User: What chemical problem does this site on the DUF4404 family protein from Chloroflexota pose for an antibody Fv?

Target: MNTPEFQTLLEQLRHELESADSIDDKGRELLQALDADIHALLERSEQASLSSTLSRLDAAIVHFEVEHPRLTAALSQLFASLSNAGI

Starting Fv: VH: EVQLQQSGPGLVKPSQTLSLTCAISGDSISNRAYSWNWIRQSPSRGLEWLGRTLYRSEWINDYAVSVKSRITINPDTSKNQFSLQLNSVTPEDTAVYYCARRGGPYYSIITKFAIDVWGQGTMVTVSS VL: QAVVTQPASVSGSPGQSITISCTGTSSDVGDYMPVSWYQQHPGKAPKLIIYENSKRPSGISYRFSGSKSGNTASLTISGLQAEDEANYYCSSAYSPISFGGGTKVTVL

Folding the sequences together gives this model.
Amino acid sequence: MNTPEFQTLLEQLRHELESADSIDDKGRELLQALDADIHALLERSEQASLSSTLSRLDAAIVHFEVEHPRLTAALSQLFASLSNAGI
Amino acid sequence: EVQLQQSGPGLVKPSQTLSLTCAISGDSISNRAYSWNWIRQSPSRGLEWLGRTLYRSEWINDYAVSVKSRITINPDTSKNQFSLQLNSVTPEDTAVYYCARRGGPYYSIITKFAIDVWGQGTMVTVSS
Amino acid sequence: QAVVTQPASVSGSPGQSITISCTGTSSDVGDYMPVSWYQQHPGKAPKLIIYENSKRPSGISYRFSGSKSGNTASLTISGLQAEDEANYYCSSAYSPISFGGGTKVTVL
Repeated sequence: MNTPEFQTLLEQLRHELESADSIDDKGRELLQALDADIHALLERSEQASLSSTLSRLDAAIVHFEVEHPRLTAALSQLFASLSNAGI
Repeated sequence: EVQLQQSGPGLVKPSQTLSLTCAISGDSISNRAYSWNWIRQSPSRGLEWLGRTLYRSEWINDYAVSVKSRITINPDTSKNQFSLQLNSVTPEDTAVYYCARRGGPYYSIITKFAIDVWGQGTMVTVSS
Repeated sequence: QAVVTQPASVSGSPGQSITISCTGTSSDVGDYMPVSWYQQHPGKAPKLIIYENSKRPSGISYRFSGSKSGNTASLTISGLQAEDEANYYCSSAYSPISFGGGTKVTVL
């Protein structure tokens, strides 16, 4: 799960977040919840849930897809990486 | 085999509402793997995405900025259909209208981010 | 809005290979922006021929191949045949879906 490829995707996501235009309140809530989930997964917390994290990633992708294509691309790659790891 | 079958009138007068329906066979409109889209094509504008509906615990609609004030897309789960309504049409809305199924990011085995099924197209002319 | 650019026309003789380009910015056609290609014969709906830059749906000939490098995606048709004469559209992945203006392929 915490591979060099995954860390590269996290850096891509951070870059796209820093470059994004304004993000609405719903988008911020989704990203905050996602950040907490990713943090829990990386620390192997008992509260960590891959299925919950994938559900939040899907919601974020749907939310950002229309107006934030680069952020969506970063989120989609992260989704694919986590989904493959959780087989 | 998934098929999209369109219906609706091909002639609409200016200032009126264009209404089209797309019936889905071989898949469910509630399938989380896909979104259900309207696209139009004209010589002057080419292929133009208009909007979509998709299901995620609730129905989510997104519309192109160019038509956002005039467009509604409605899912109908009981008939396994979705509709397009475009209000206050002008001759610039003359085009072939397509409904389309588009793959999302959710499952690895689908045609992600691509339109893999198109309806047959409906030529809509806006003229007095 | 995302804009992708295609040549208006490309021609080739039967049996040759031709390539159609689809160029955009890094936000339209970059490393992480999947591109799709559609074939449309006159009077017909478009048909998906390539998705995720290079993947072919079931039933699409391996004469059609796709690639992407930098901000340019490419569709190559090898062994050109008369039935390949059609319009070809590229599309970037995300909403709003951005379609290229189309390329008319003529078989000489």

Reply: The mostly helical surface mixes charged and nonpolar side chains, so a binder must cover greasy patches without stranding charges. Here, heavy-chain Arg52 and Arg102 pair with target Glu65, heavy-chain Arg56 pairs with target Asp58, and the light chain lies around target Pro69 through Gln77. Numbering is sequential along each chain. All structures and binding outcomes are predictions from modeled interfaces, not measurements.

User: What happens with heavy-chain Leu54 to Phe and light-chain Tyr32 to Leu?

Reply: The mutant is predicted to impair binding severely. Leu54 rests on target Val62, and Tyr32 on target Gln12 and Gln77. Phenylalanine adds bulk and leucine removes a ring, but no reliable pose emerges to show which matters.

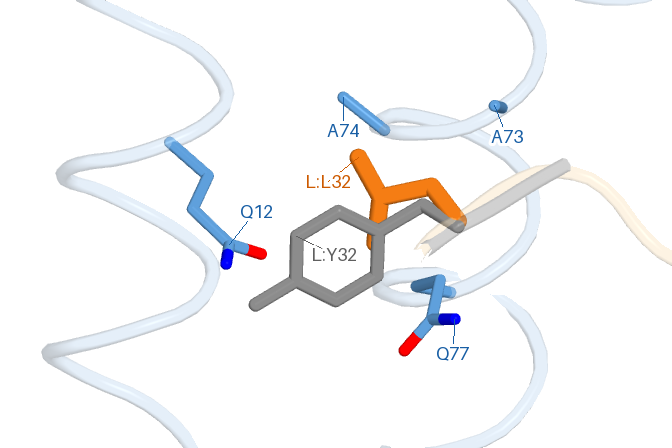
Light-chain Tyr32 to Leu near target Gln12, Ala73, Ala74 and Gln77, with the old side chain gray, the new one orange and the target blue. Only one of the repeated predictions is pictured each time, with dashes for its possible hydrogen bonds; the description keeps to bonds found in a majority of the models.

User: And light-chain Tyr32 to Thr with Ser95 to Arg?

Reply: Predicted binding is again greatly impaired, and the complex is uncertain. Threonine may fall short of the target glutamines, or arginine may crowd target Val66, which the small serine touches.

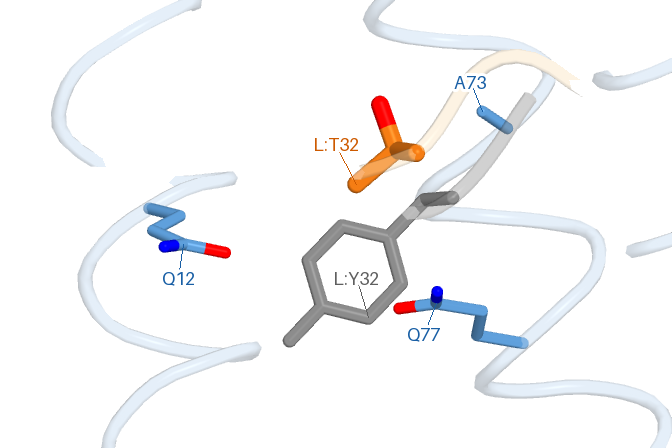
Light-chain Tyr32 to Thr beside target Gln12, Ala73 and Gln77.

User: What about heavy-chain Arg32 to Ser and Arg52 to Lys?

Reply: These are predicted to impair binding sharply, leaving no dependable pose. Arg32 only grazes target Asp58, whereas Arg52 pairs with target Glu65 and hydrogen-bonds to the Val62 backbone. Lysine keeps the charge but may be unable to do both jobs.

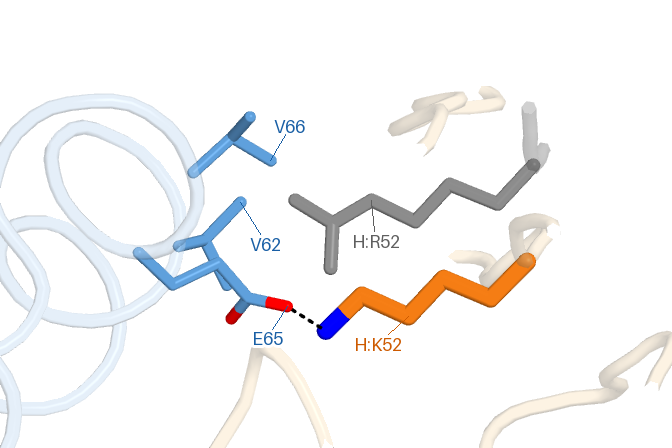
Heavy-chain Arg52 to Lys near target Val62, Glu65 and Val66.

User: How do heavy-chain Tyr106 to Thr and Thr111 to Met fare?

Reply: They are predicted to improve binding, and this mutant becomes the parent sequence. Tyr106 lies against target Asp58 and Phe79. Threonine keeps both, adds target Ile61 and hydrogen-bonds to Asp58, plausibly because its hydroxyl and methyl suit this mixed surface. Position 111 has no steady target contact either way, though an indirect contribution is possible.

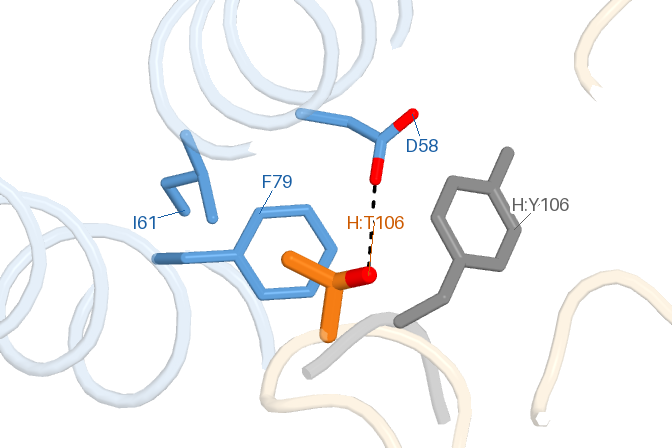
Heavy-chain Tyr106 to Thr with target Asp58, Ile61 and Phe79.

User: What follows from heavy-chain Arg56 to Met and light-chain Tyr94 to Val?

Reply: A large impairment of binding is predicted. Methionine still touches target Asp58 and Val62 but cannot form arginine's salt bridge. Valine keeps only target Pro69, giving up the tyrosine's reach to Thr72 and Ala73. Either loss could matter.

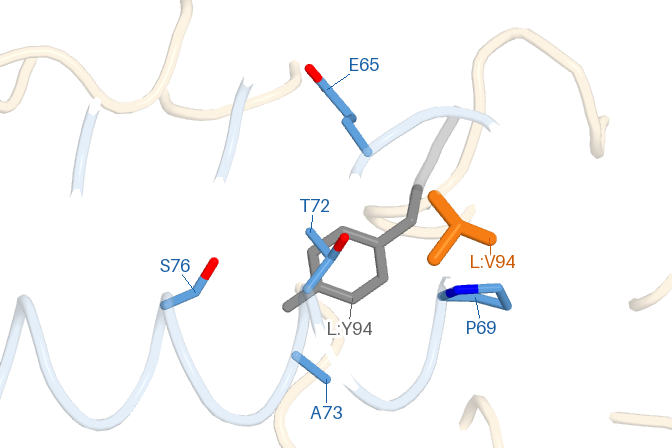
Light-chain Tyr94 to Val near target Pro69, Thr72 and Ala73.

User: Suppose heavy-chain Arg56 goes to Asn and light-chain Tyr32 to Pro?

Reply: That is predicted to impair binding. Asparagine offers target Asp58 a hydrogen bond in place of a salt bridge, and proline keeps target Ala73 but loses Gln77. New backbone hydrogen bonds elsewhere, to target Ser76 and Arg70, apparently do not compensate.

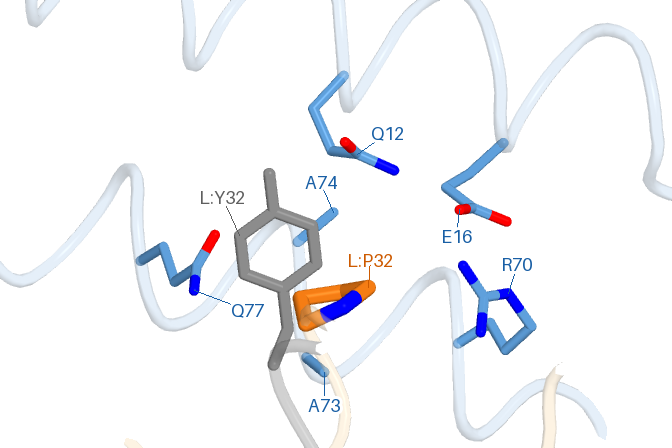
Light-chain Tyr32 to Pro near target Ala73 and Gln77.

User: What about heavy-chain Arg56 to Tyr with light-chain Ser27 to Gly, Tyr32 to Phe and Tyr94 to Asp?

Reply: The prediction is heavily impaired binding, without a trustworthy pose. The substitutions remove target Asp58's charged partner, a side chain touching target Arg70 and the hydroxyl at position 32. They also put a charge where a ring covers target Pro69 and Ala73. Their effects cannot be separated.

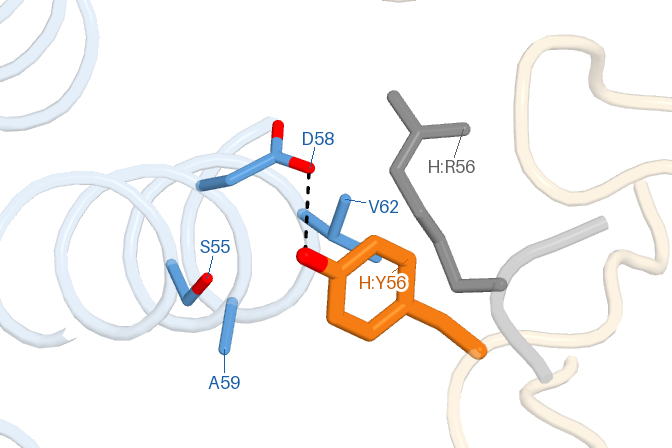
Heavy-chain Arg56 to Tyr near target Asp58, Ala59 and Val62.

User: And heavy-chain Tyr107 to Phe and Ile110 to Pro, with light-chain Pro34 to Val and Asn53 to Thr?

Reply: Together they are predicted to improve binding, and all join the parent sequence. Tyr107 contacts target Asp58 and Phe79, while phenylalanine merely brushes Asp58. The other positions have no steady target contact. Light-chain Tyr32 gains target Glu16, perhaps through altered loop shape, but the contacts do not clearly explain the improvement.

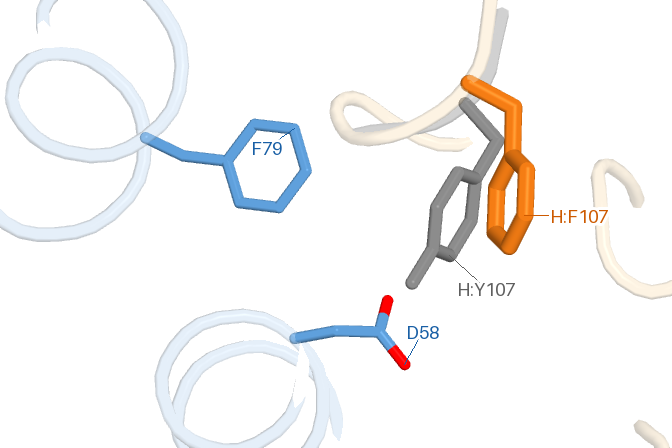
Heavy-chain Tyr107 to Phe beside target Asp58 and Phe79.

User: What do light-chain Ser27 to Tyr and Asp28 to Arg do?

Reply: Binding is predicted to be impaired. Arg28 gains a hydrogen bond to target His15, but Tyr27 largely loses serine's contact with target Arg70. Arg70 also loses its backbone hydrogen bond from light-chain Ser26 and its salt bridge with light-chain Asp31. Added bulk or positive charge may displace this loop.

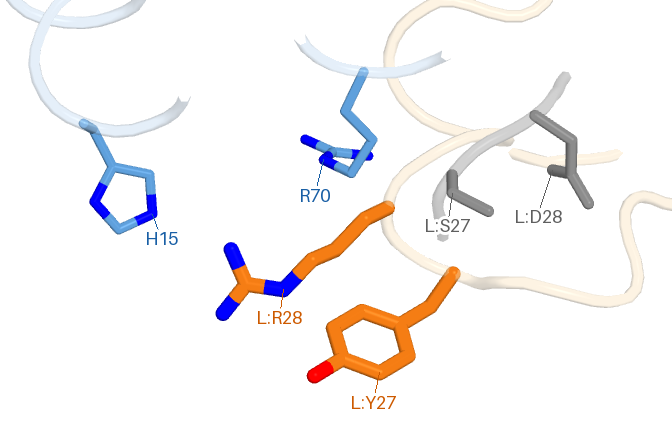
Light-chain Ser27 to Tyr and Asp28 to Arg near target His15 and Arg70, with the old binder overlaid on the new pose.

User: How about heavy-chain Arg56 to His and Ile60 to Leu, plus light-chain Ser27 to Gln and Tyr94 to Phe?

Reply: This mutant is predicted to impair binding greatly. Histidine trades the salt bridge with target Asp58 for a hydrogen bond, leucine withdraws from target Val62, and glutamine scarcely meets target Arg70. Phe94 keeps target Ala73, but heavy-chain Thr106 loses its hydrogen bond to Asp58. Several losses probably add up.

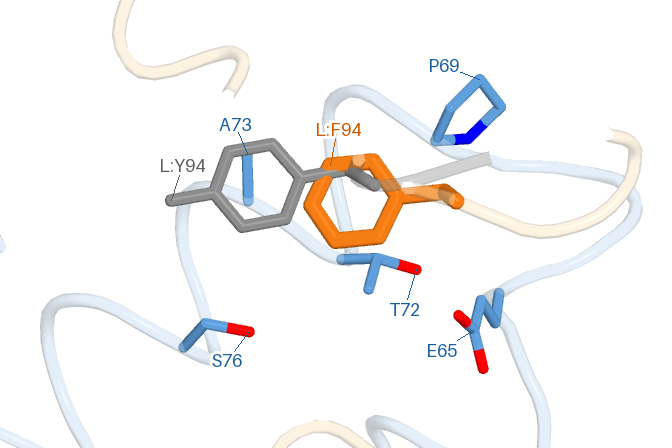
Light-chain Tyr94 to Phe near target Pro69, Thr72 and Ala73.

User: What of heavy-chain Arg52 to Leu and light-chain Asp31 to Glu?

Reply: Severely impaired binding is predicted, and no convincing pose forms. Leucine cannot replace the salt bridge to target Glu65. Glutamate keeps the charge that pairs with target Arg70, though its extra length may misplace it.

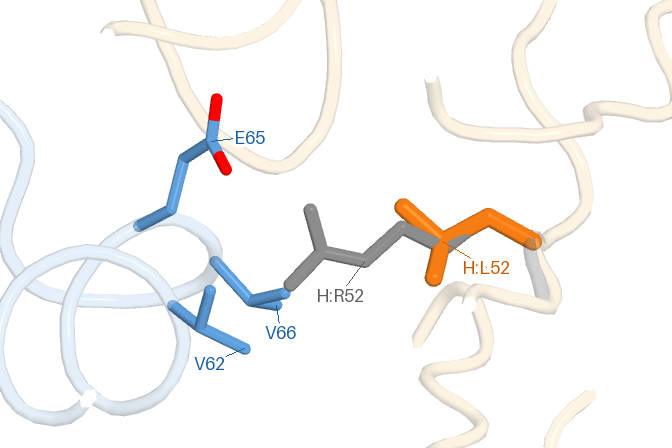
Heavy-chain Arg52 to Leu near target Val62, Glu65 and Val66, with the mutant overlaid on the earlier pose.

User: And heavy-chain Arg102 to Leu with light-chain Ser26 to Gly?

Reply: These too are predicted to impair binding sharply, with the docking unresolved. Ser26 binds target Arg70 through its backbone, which glycine retains, albeit more flexibly. Losing Arg102's salt bridge to target Glu65 seems the likelier cause.

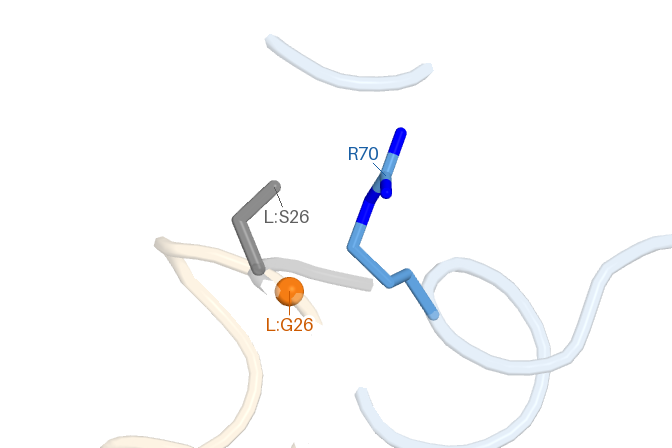
Light-chain Ser26 to Gly beside target Arg70.

User: What happens with heavy-chain Phe107 to Leu and light-chain Ser26 to Asp, Tyr32 to Leu and Ser95 to Pro?

Reply: Predicted binding is essentially unchanged, so the parent sequence stays. Position 107 remains peripheral. Asp26 keeps the backbone hydrogen bond and leans on target Arg70, while position 95 shifts from target Pro69 to Glu65. Leu32 touches target Glu16 and Arg70 but lacks tyrosine's hydrogen bond to Glu16 and its contacts with Ala73, Ala74 and Gln77. Gains may offset losses, but tyrosine appears dispensable in this combination.

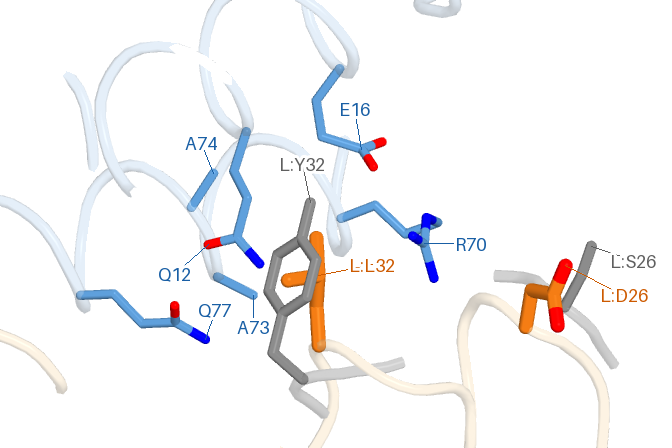
Light-chain Tyr32 to Leu and Ser26 to Asp near target Glu16, Arg70, Ala73 and Gln77.

User: What about heavy-chain Ile60 to His and Pro105 to Leu?

Reply: They are predicted to impair binding substantially. Position 60 still meets target Val62, position 105 still meets target Ile61 and Ser76, and heavy-chain Arg56 loses some packing against target Asp58. Polar histidine may suit valine poorly, but these small contact changes leave so large an effect unexplained.

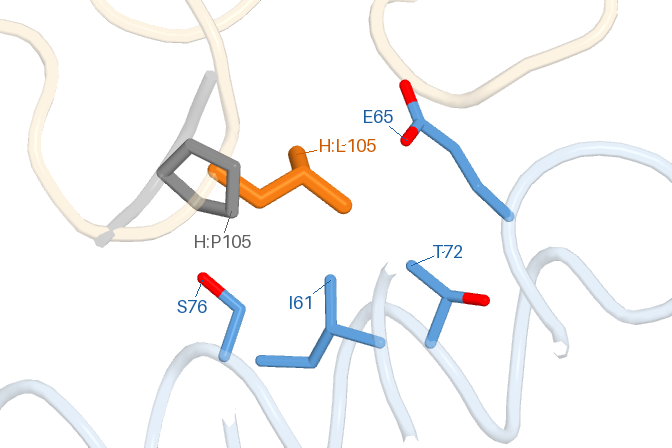
Heavy-chain Pro105 to Leu near target Ile61 and Ser76.

User: And heavy-chain Arg102 to Glu with light-chain Tyr32 to Phe?

Reply: The models predict greatly impaired binding and settle on no reliable pose. Glutamate puts a like charge where arginine pairs with target Glu65, so repulsion is plausible. Phenylalanine also lacks the hydroxyl to hydrogen-bond with target Glu16.

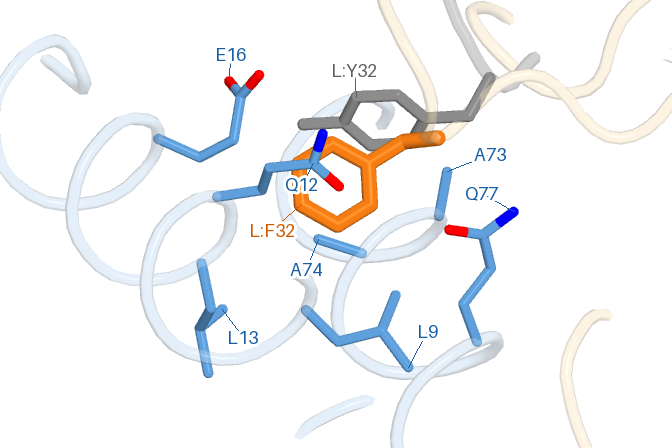
Light-chain Tyr32 to Phe near target Glu16, Ala73, Ala74 and Gln77.

User: How do heavy-chain Arg56 to Ile and Thr106 to Pro fare with light-chain Asp31 to Glu and Val34 to Tyr?

Reply: Binding is predicted to be badly impaired, with the pose in doubt. Neither heavy-chain replacement can supply the salt bridge or hydrogen bond to target Asp58. Lengthening target Arg70's partner at position 31, or enlarging the noncontacting position 34, may also contribute.

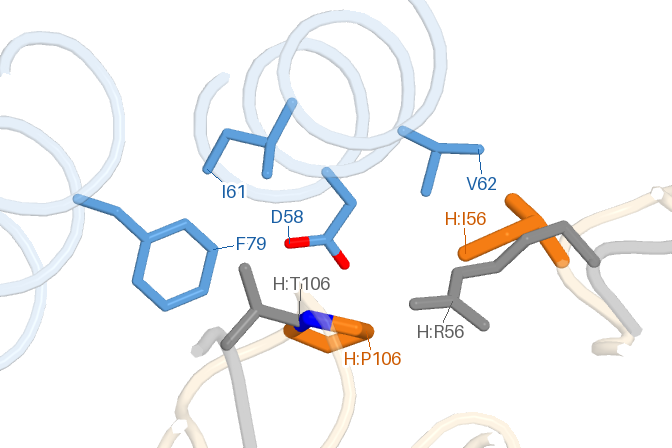
Heavy-chain Thr106 to Pro and Arg56 to Ile near target Asp58, Ile61, Val62 and Phe79.

User: What comes of heavy-chain Pro105 to Trp and Ile115 to Thr?

Reply: This pair is predicted to improve binding and enters the parent sequence. Proline touches target Ile61 and Ser76. Tryptophan spreads across target Asp58, Ile61, Val62 and Phe79 and hydrogen-bonds to Asp58, taking over heavy-chain Thr106's contacts. Its broad ring and NH donor probably suit this patch in a way leucine cannot. Heavy-chain Trp49 also gains target Val66, and heavy-chain Phe113 gains target Glu65 and Thr72. Position 115 has no steady target contact, but an indirect effect remains possible.

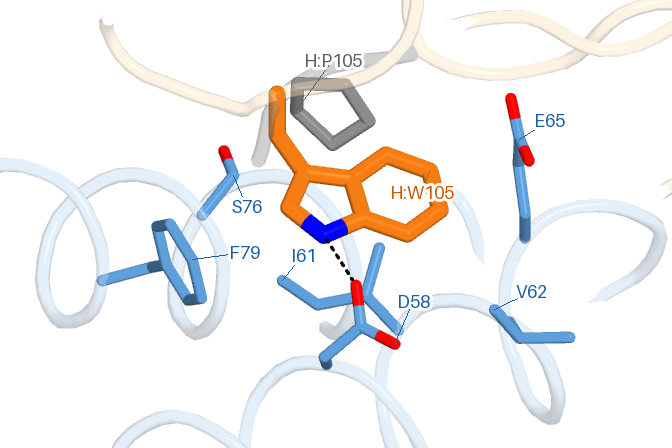
Heavy-chain Pro105 to Trp against target Asp58, Ile61, Val62 and Phe79.

User: Which design is best overall?

Reply: That last mutant, which has a confidently modeled interface and is predicted to bind far better than the start. It carries heavy-chain Trp105, Thr106, Phe107, Pro110, Met111 and Thr115, with light-chain Val34 and Thr53.

Final Fv: VH: EVQLQQSGPGLVKPSQTLSLTCAISGDSISNRAYSWNWIRQSPSRGLEWLGRTLYRSEWINDYAVSVKSRITINPDTSKNQFSLQLNSVTPEDTAVYYCARRGGWTFSIPMKFATDVWGQGTMVTVSS VL: QAVVTQPASVSGSPGQSITISCTGTSSDVGDYMVVSWYQQHPGKAPKLIIYETSKRPSGISYRFSGSKSGNTASLTISGLQAEDEANYYCSSAYSPISFGGGTKVTVL

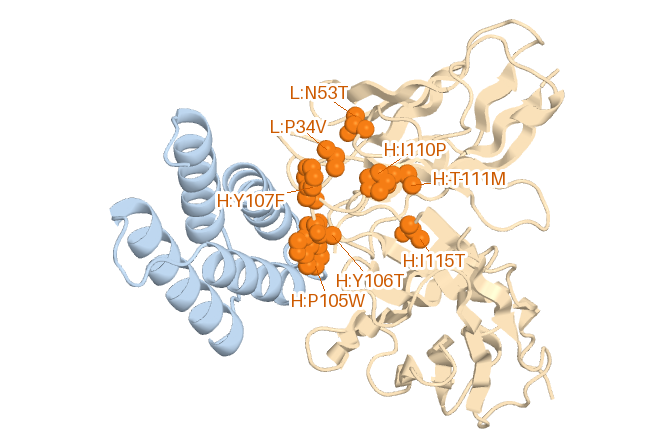
The final complex, with the target pale blue, the binder pale orange and side chains that differ from the start as orange spheres.

User: So what does this target want from a binder?

Reply: The predictions favor arginines at heavy-chain 52 and 102 for target Glu65, and at heavy-chain 56 for target Asp58. Every mutant replacing one fares worse, although each carries other substitutions too. They also favor a nonpolar side chain with a hydrogen-bond donor, such as heavy-chain Trp105, where target Asp58 adjoins Ile61 and Phe79, and aliphatic heavy-chain Leu54 and Ile60 against target Val62.

On the light chain, they favor small Ser27 and acidic Asp31 beside target Arg70, and the Tyr94 ring over target Pro69, Thr72 and Ala73. Tyr32 serves target Glu16, though leucine is tolerated in one combination. The predictions argue against neutralizing or reversing the arginine charges, shrinking light-chain Tyr94, or crowding the loop that holds target Arg70.